# Side-chain changes in a minibinder against a bacterial tail protein

The target is a bacterial tail protein.

Target sequence: MGVKLGLDAVIKFKAGGQAGGGSWTEMPNVRDVTLNLEGSEADATRRGSGGWRAVLLAIQDAAVEFEMVWDTADAGFAAMRDSFLNREMVGLQVLDANDGEGLQADFQVMSFTRNEPLEEVITVSVTAKPTYSATPPSWIEPEGGGGGGGGS

Starting minibinder sequence: SNFSYTLNRDSSPEAMRAALKQLEELYERMKEAIERFGADEEARLNLSFLKLFIEFIKKRLERS

The two are predicted to dock like this:
Amino acid sequence: MGVKLGLDAVIKFKAGGQAGGGSWTEMPNVRDVTLNLEGSEADATRRGSGGWRAVLLAIQDAAVEFEMVWDTADAGFAAMRDSFLNREMVGLQVLDANDGEGLQADFQVMSFTRNEPLEEVITVSVTAKPTYSATPPSWIEPEGGGGGGGGS
Amino acid sequence: SNFSYTLNRDSSPEAMRAALKQLEELYERMKEAIERFGADEEARLNLSFLKLFIEFIKKRLERS
Repeated sequence: MGVKLGLDAVIKFKAGGQAGGGSWTEMPNVRDVTLNLEGSEADATRRGSGGWRAVLLAIQDAAVEFEMVWDTADAGFAAMRDSFLNREMVGLQVLDANDGEGLQADFQVMSFTRNEPLEEVITVSVTAKPTYSATPPSWIEPEGGGGGGGGS
Repeated sequence: SNFSYTLNRDSSPEAMRAALKQLEELYERMKEAIERFGADEEARLNLSFLKLFIEFIKKRLERS
């Protein structure tokens, strides 16, 4: 059964961030992937602007959320756990299919919450937010789409 | 005013089209503001992520 119905996106990770030394690896058994964007729009005049009508727009919160299996032997689990516990960045790709296209950025895992259903496997709910990095966020395209050195 | 946009497997095409219209307008206002007034690296990160969020919605709408 190679069909994962109900997933909107595939997540790949790279420990240490986009510039880390390893490879992008798919996180297995990920479900309920969600992209969130929150913020505020305010009409503000900067002091000293002489009637300046600039609107200051701030995105206050952007997040990728997902659920995965609690598996201490899995490298993806360890990367998310370590990002959360050690406040270390991790590279994430959120793609529309395996080998598809989507977004890539450096993230910080902000929440790592264990779920203990009575008769099911233990899972963890992960929330990751984009974090400051020397490597900017980018759109990832399938190989041959004109991206320089895009991995296959 | 505050805004919140969510993209998941339950997002309807109607909700995504409405969000896309609003987010593209937001993107252009942010881009213009940053070009006129400058930006720190956080503002550039936020603009970049907004663009990627928009692109994700567009691609998903093309599938539906």

All structures here are computed, so every effect on binding is a prediction, not a measurement.

## Trial 1: Binder Tyr5 and Leu23

The starting design, the first incumbent, receives asparagine in place of Tyr5 and alanine in place of Leu23. Tyr5, in the binder's strand, pairs its backbone with target Leu37, which Leu23 grazes from the first helix.

Introduce both changes and predicted binding declines. The variant cannot be placed reliably on the target, so its contacts are unknown. Shrinking two large side chains may weaken the support for the strand.

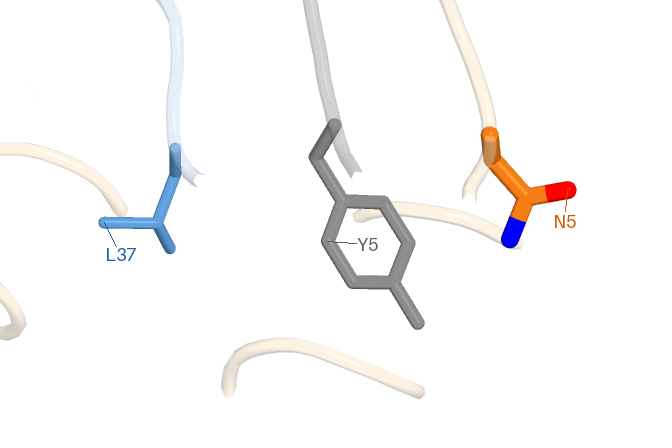
Asparagine in place of Tyr5 near target Leu37, with the variant overlaid on the earlier pose (old side chain gray, new one orange, target residues blue). These views use one predicted model apiece and draw its polar contacts as dashes; only those that persist from model to model count as bonds in the text.

## Trial 2: Binder Phe49

The change is asparagine in place of Phe49, which extends from the second helix to target Ala62, Leu103, Phe107 and Pro130.

Bearing this substitution, the binder is predicted to bind far less strongly. No reliable bound arrangement emerges, probably because a small polar amide cannot cover the hydrophobic patch that the ring occupies.

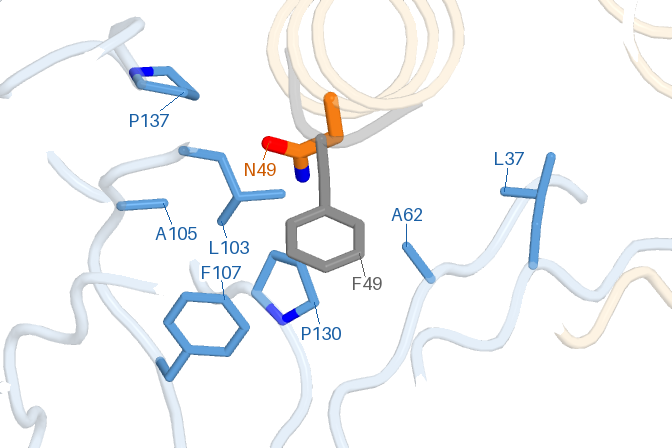
Asparagine in place of Phe49, with target Ala62, Leu103, Phe107 and Pro130.

## Trial 3: Binder Ser4

The strand takes leucine in place of Ser4, which only brushes target Leu37 and Glu38.

With leucine installed, the design is expected to prove a superior binder, and it becomes the incumbent. Leu4 rests against target Glu38, while binder Met30, Glu32 and Ile34 gain contacts with target Val55, Trp52 and Leu56, respectively. The longer side chain likely reaches the neighboring strand better and may help seat the first helix.

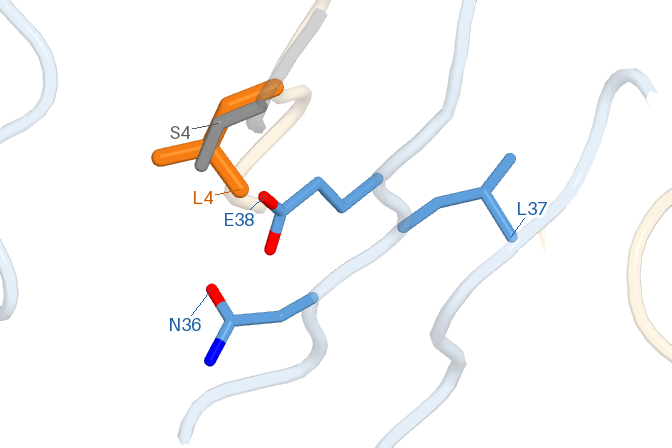
Leucine in place of Ser4, beside target Asn36, Leu37 and Glu38.

## Trial 4: Binder Leu26 and Arg36

The first helix receives methionine in place of Leu26, which touches target Ile59, and tryptophan in place of Arg36, which has no lasting target contact.

The variant's modeled affinity is lower than the incumbent's. Met26 still meets target Ile59, Trp36 finds no steady partner, and binder Met30 leaves target Val55. Methionine's flexibility or an exposed indole could be the cost, but the trial does not separate them.

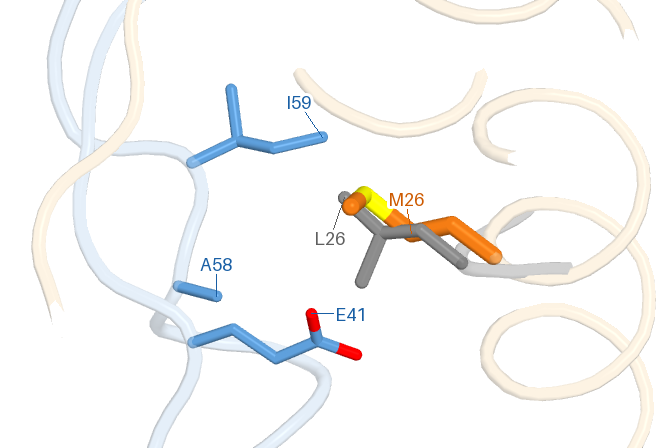
Methionine in place of Leu26, near target Glu41, Ala58 and Ile59.

## Trial 5: Binder Phe37

This trial puts tyrosine in place of Phe37, a first-helix residue lying against target Trp52.

Introduce the hydroxyl and the result is a decline in predicted binding. The ring still touches target Trp52, but binder Glu32 and Ala33 no longer do, and Ala33 also loses target Leu56. Accommodating the polar group may ease the helix away from this surface.

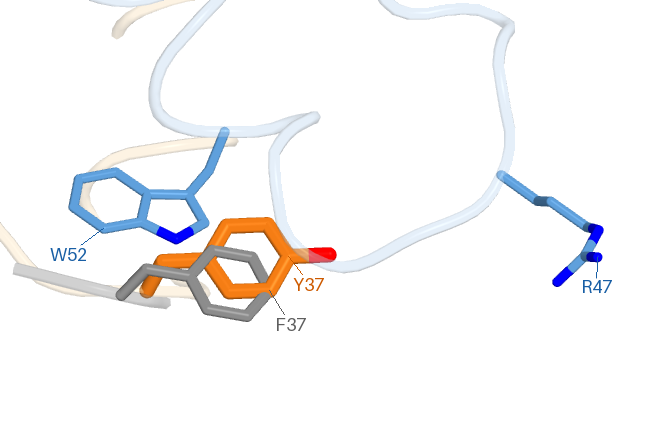
Tyrosine in place of Phe37, with target Arg47 and Trp52.

## Trial 6: Binder Leu45

The second helix takes tyrosine in place of Leu45, which nestles among target Pro130, Thr131, Tyr132 and Pro137.

Bearing tyrosine here, the binder is computed to bind much less strongly. Tyr45 hydrogen-bonds to the backbone of target Thr131 but leaves Pro130. Binder Arg9 gains a salt bridge to target Asp8, while binder Glu32, Ala33 and Phe49 lose target Trp52, Leu56 and Phe107, respectively. The ring seems too bulky for a site that suits leucine.

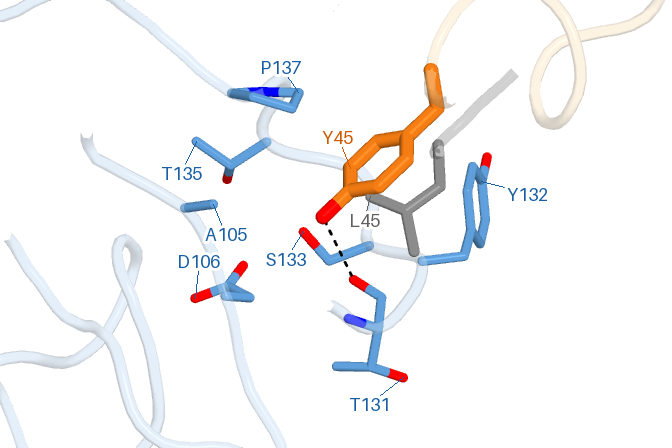
Tyrosine in place of Leu45, among target Thr131, Tyr132 and Pro137.

## Trial 7: Binder Asn46 and Lys59

The second helix receives leucine in place of Asn46 and tryptophan in place of Lys59. Asn46 touches target Ile59 and hydrogen-bonds to its backbone; Lys59 lies on target Trp139 and forms a salt bridge with Glu101.

With both installed, the design is predicted to be a far inferior binder. Leu46 touches target Leu56 and Ile59 without the hydrogen bond, and Trp59 lies against target Leu7 and Asp96. The first helix also loses contacts with target Trp52 and Leu56. Either missing polar interaction could contribute.

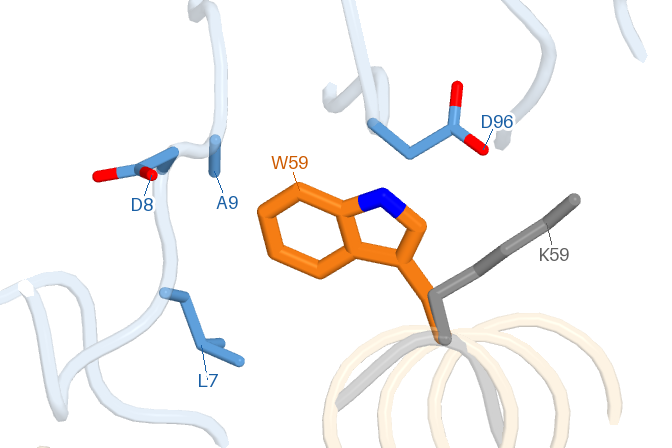
Tryptophan in place of Lys59 near target Leu7 and Asp96, with the old binder overlaid on the new pose.

## Trial 8: Binder Gln22 and Lys59

The changes are arginine in place of Gln22, a first-helix residue without a steady target partner, and arginine in place of Lys59, which engages target Glu101 and Trp139.

The variant's predicted affinity is higher than the incumbent's, and both changes carry forward. Arg22 forms a salt bridge with target Glu41, and Arg59 keeps lysine's partners. Positive charge plausibly suits these acidic sites, though neither change can be credited alone.

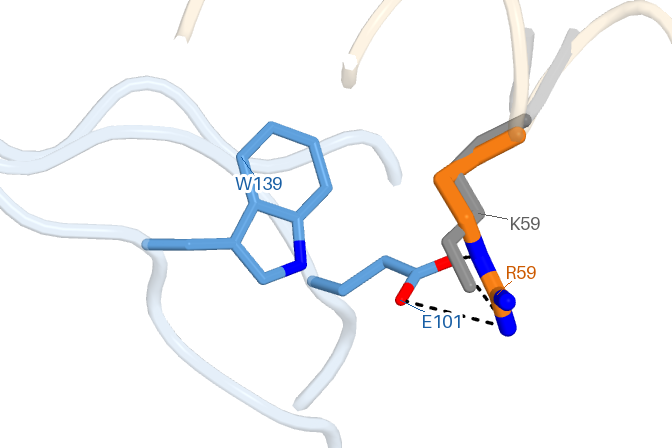
Arginine in place of Lys59, with target Glu101 and Trp139.

## Trial 9: Binder Leu4 and Ser11

This trial puts arginine in place of Leu4, now touching target Asn36 and Glu38, and threonine in place of Ser11, a loop residue with no persistent target contact.

Introduce the pair and predicted binding improves, giving a new incumbent. Arg4 lies along target Glu38 and forms a salt bridge with it, while Thr11 skims target Leu5 and Gly6. Binder Leu7 meets target Leu7, binder Arg9 trades target Gly6 for Asp8, and binder Arg60 hydrogen-bonds to that glycine's backbone. Arginine's combination of reach and complementary charge may help, but its share is not isolated.

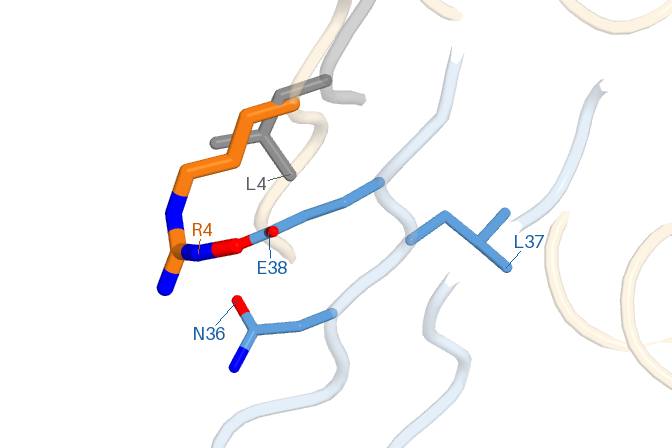
Arginine in place of Leu4, beside target Asn36, Leu37 and Glu38.

## Trial 10: Binder Asn8 and Asn46

Leucine goes in place of both Asn8 and Asn46. Asn8, in the loop, touches target Thr34 and shares a backbone hydrogen bond with target Leu7; Asn46 bonds to the backbone of target Ile59.

Bearing both leucines, the binder is expected to bind far less strongly. Leu8 moves to target Lys4 and Leu5, and Leu46 touches target Ile59 and Asp61. Neither keeps its hydrogen bond, and binder Arg9 and Arg60 lose theirs to target Leu7 and Gly6. The new packing apparently cannot replace these polar anchors.

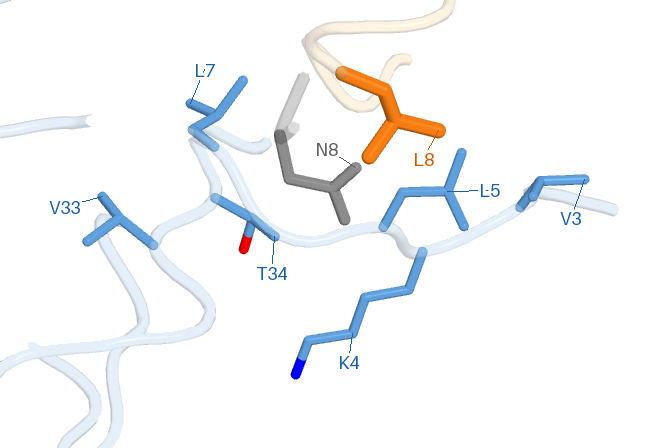
Leucine in place of Asn8, near target Lys4, Leu5, Leu7 and Thr34.

## Trial 11: Binder Leu45

The current incumbent receives tyrosine in place of Leu45, which here contacts target Pro130, Thr131 and Pro137.

With tyrosine installed, the design is modeled as a much poorer binder. Tyr45 retains those neighbors, adds target Tyr132 and hydrogen-bonds to the backbones of target Asp106 and Thr131. However, binder Leu7 loses target Leu7, and binder Arg59 loses a salt bridge to target Glu141. Fitting the ring may strain the wider interface.

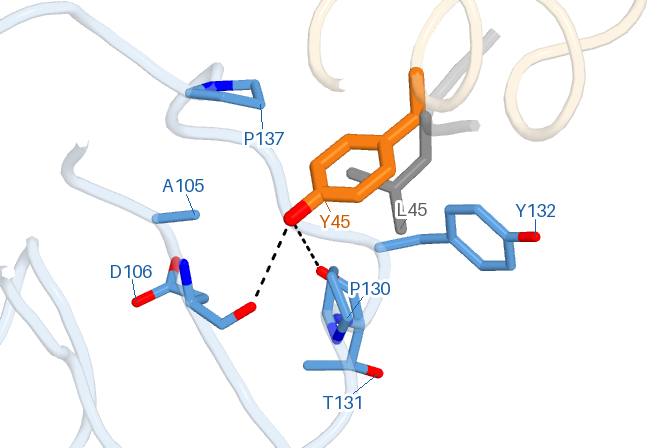
Tyrosine in place of Leu45, with target Asp106, Pro130, Thr131 and Pro137.

## Trial 12: Binder Glu41 and Leu45

The second helix takes proline in place of Glu41, which touches target Tyr132, and tyrosine in place of Leu45, which touches target Pro130, Thr131 and Pro137.

Compared with the incumbent's, the variant's computed affinity is far lower. Both positions keep their partners and Tyr45 adds target Tyr132, while binder Arg9 loses target Asp8. Tyrosine alone carries a large penalty, so proline's own effect is unclear.

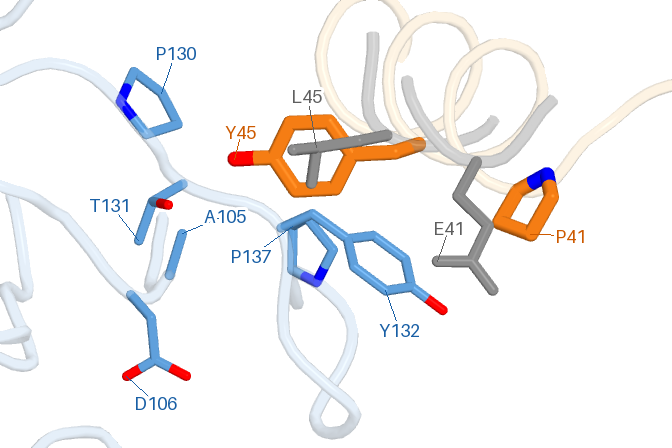
Tyrosine in place of Leu45 and proline in place of Glu41, near target Pro130, Tyr132 and Pro137.

## Trial 13: Binder Phe3 and Leu45

Valine in place of Phe3 accompanies tyrosine in place of Leu45. Phe3 spans target Glu38 through Glu41 and pairs its backbone with Gly39; Leu45 sits against target Pro130, Thr131 and Pro137.

Introduce these changes and predicted binding falls steeply. Val3 keeps only the backbone bond, and Tyr45 bonds to the target Thr131 backbone but leaves Pro130. Binder Arg9 and Met30 lose target Asp8 and Ile59. Reduced strand coverage may add to the tyrosine's cost.

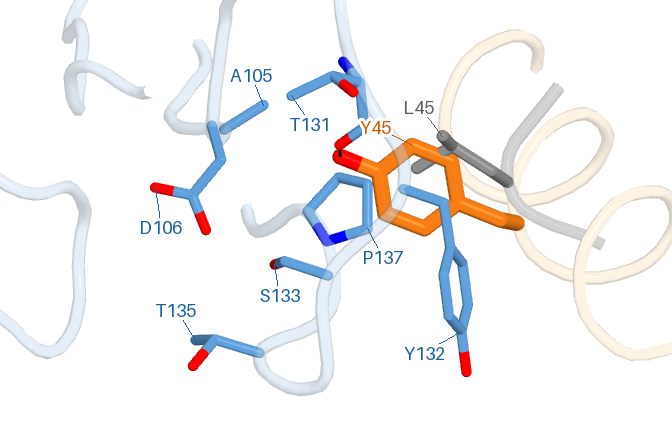
Tyrosine in place of Leu45, beside target Thr131, Tyr132 and Pro137.

## Trial 14: Binder Tyr5

The change is phenylalanine in place of Tyr5, whose backbone pairs with target Leu37.

Bearing this substitution, the binder is predicted to bind less strongly. The pairing persists, although binder Arg9 loses target Asp8. The contacts do not explain why the hydroxyl matters.

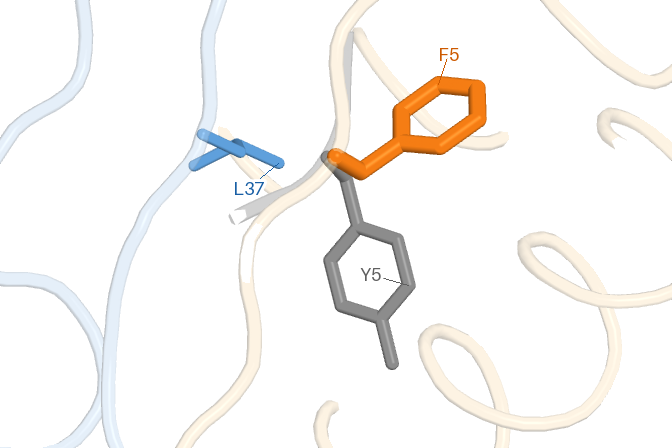
Phenylalanine in place of Tyr5, beside target Leu37.

## Trial 15: Binder Asn2 and Leu50

This trial puts histidine in place of Asn2, which grazes target Gly39 and Ser40 from the strand, and asparagine in place of Leu50, which meets target Ile59 from the second helix.

With both installed, the design is expected to prove an inferior binder. His2 settles on target Ser40, and binder Met16 and Phe49 gain contacts, but Asn50 hardly reaches target Ile59 and binder Asn46 stops packing against it. Poorer cover of that hydrophobic side chain may outweigh the gains.

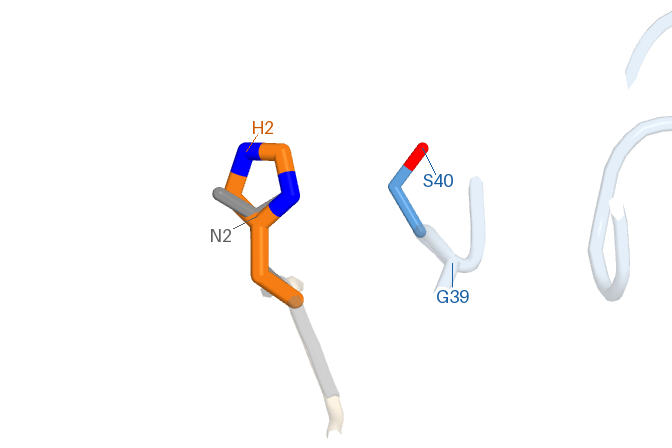
Histidine in place of Asn2, with target Gly39 and Ser40.

## Trial 16: Binder Glu55 and Arg60

The second helix receives aspartate in place of Glu55, which rests on target Trp139, and proline in place of Arg60, which hydrogen-bonds to the backbones of target Leu5 and Gly6.

The variant's modeled affinity is lower than the incumbent's. Asp55 keeps its partner and binder Met16 gains target Leu5, but Pro60 merely brushes that leucine. Proline cannot make arginine's hydrogen bonds and may distort the helix, although aspartate could also contribute.

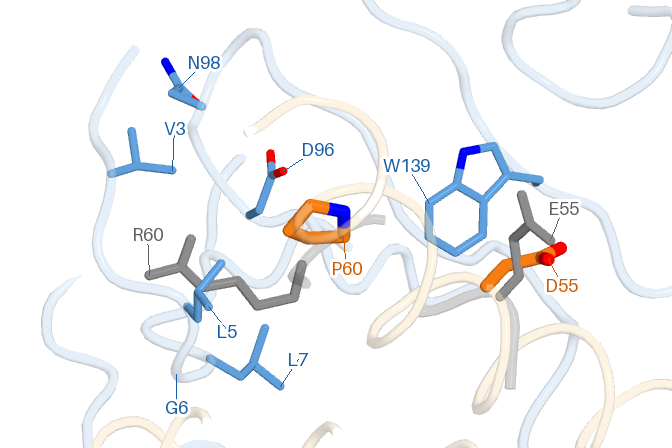
Proline in place of Arg60 and aspartate in place of Glu55, with target Leu5, Gly6 and Trp139.

## Trial 17: Binder Leu50

The sole change is asparagine in place of Leu50, a neighbor of target Ile59.

Introduce it alone and the prediction is a decline in binding. Asn50 hydrogen-bonds to target Gln60, and binder Met30 and Asn46 shift their packing from target Ile59 to Gln60. This supports the inference from trial 15 that the isoleucine needs nonpolar cover.

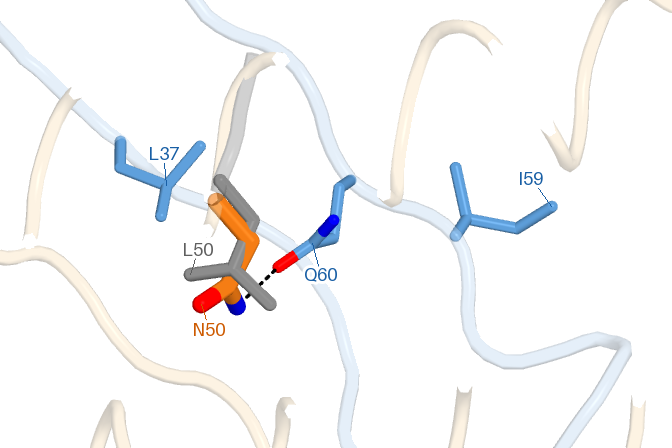
Asparagine in place of Leu50, near target Leu37, Ile59 and Gln60.

## Trial 18: Binder Leu45 and Phe53

The second helix takes tyrosine in place of Leu45, next to target Pro130, Thr131 and Pro137, and methionine in place of Phe53, which covers target Leu35, Asn36 and Leu37.

Bearing both substitutions, the binder is computed to bind far less strongly. Tyr45 bonds to the backbones of target Asp106 and Thr131, and Met53 loses target Asn36. Binder Asn8, Arg9 and Phe56 all lose interactions with target Leu7. Tyrosine's bulk could suffice to explain the drop, leaving methionine's effect unresolved.

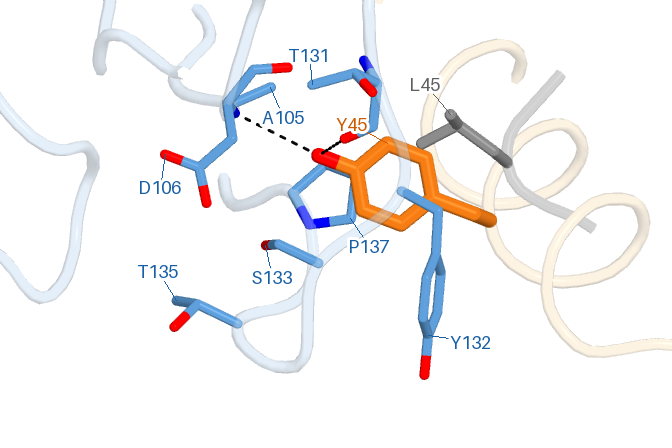
Tyrosine in place of Leu45, among target Asp106, Thr131, Tyr132 and Pro137.

## Trial 19: Binder Ser1 and Glu41

The changes are arginine in place of Ser1, whose backbone pairs with target Glu41, and tryptophan in place of the binder's own Glu41, which touches target Tyr132.

With these installed, the design is predicted to be a weaker binder. Arg1 keeps the pairing and Trp41 adds target Thr131 and Pro137, but the binder shifts, and its Asn8 and Arg9 lose their backbone bonds to target Leu7. The large indole may drive the shift, though it is not tested alone.

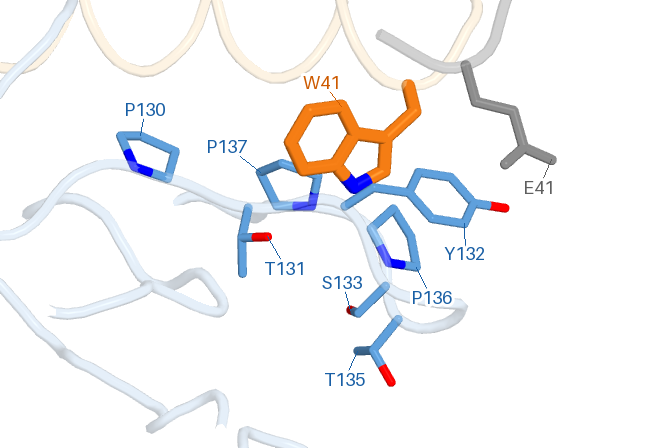
Tryptophan in place of binder Glu41, with target Thr131, Tyr132 and Pro137.

## The final design and what the predictions favor

The best design comes from trial 9 and is predicted to bind far better than the start. It carries arginine in place of Ser4, Gln22 and Lys59, and threonine in place of Ser11.

Final sequence: SNFRYTLNRDTSPEAMRAALKRLEELYERMKEAIERFGADEEARLNLSFLKLFIEFIKRRLERS

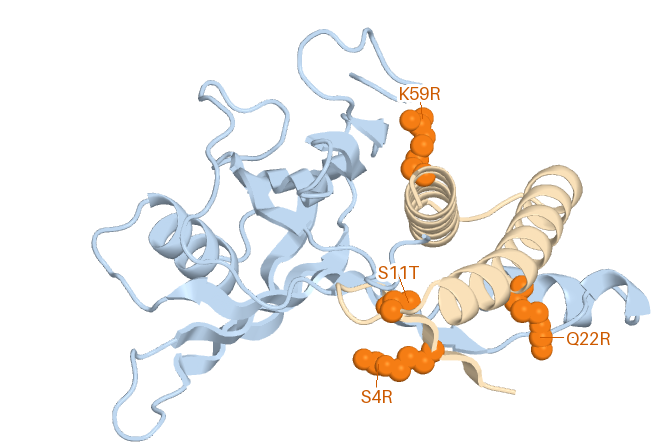
The final complex, with the target pale blue, the binder pale orange and side chains that differ from the start as orange spheres.

The predictions favor a binder strand that pairs its backbone with target Leu35, Leu37, Gly39 and Glu41 and keeps tyrosine at position 5. Beside it, binder Phe49, Leu52, Phe53 and Phe56 cover a hydrophobic surface that includes target Leu35, Leu37, Leu103, Phe107 and Trp139. Nonpolar side chains of fitting size are preferred nearby: Leu45 against target Pro130 and Pro137, Leu50 against target Ile59, and Phe37 against target Trp52.

Around this core, the favored designs set long, positive side chains against acidic ones, with Arg4 at target Glu38 and Arg59 at target Glu101 and Glu141. Each arrives with a second change, and the salt bridge from binder Arg22 is not among the final contacts. These designs also keep the hydrogen bonds from binder Asn8, Arg9, Asn46 and Arg60 to the target backbone.

The predictions most clearly disfavor tyrosine at binder position 45 and asparagine at 49, followed by added polarity at 37 or 50. Variants with leucine at 46, proline at 60 or tryptophan at 41 also fare worse, though these are tested only in combination. A new local contact is generally not favored when it comes at the expense of established packing or backbone bonds.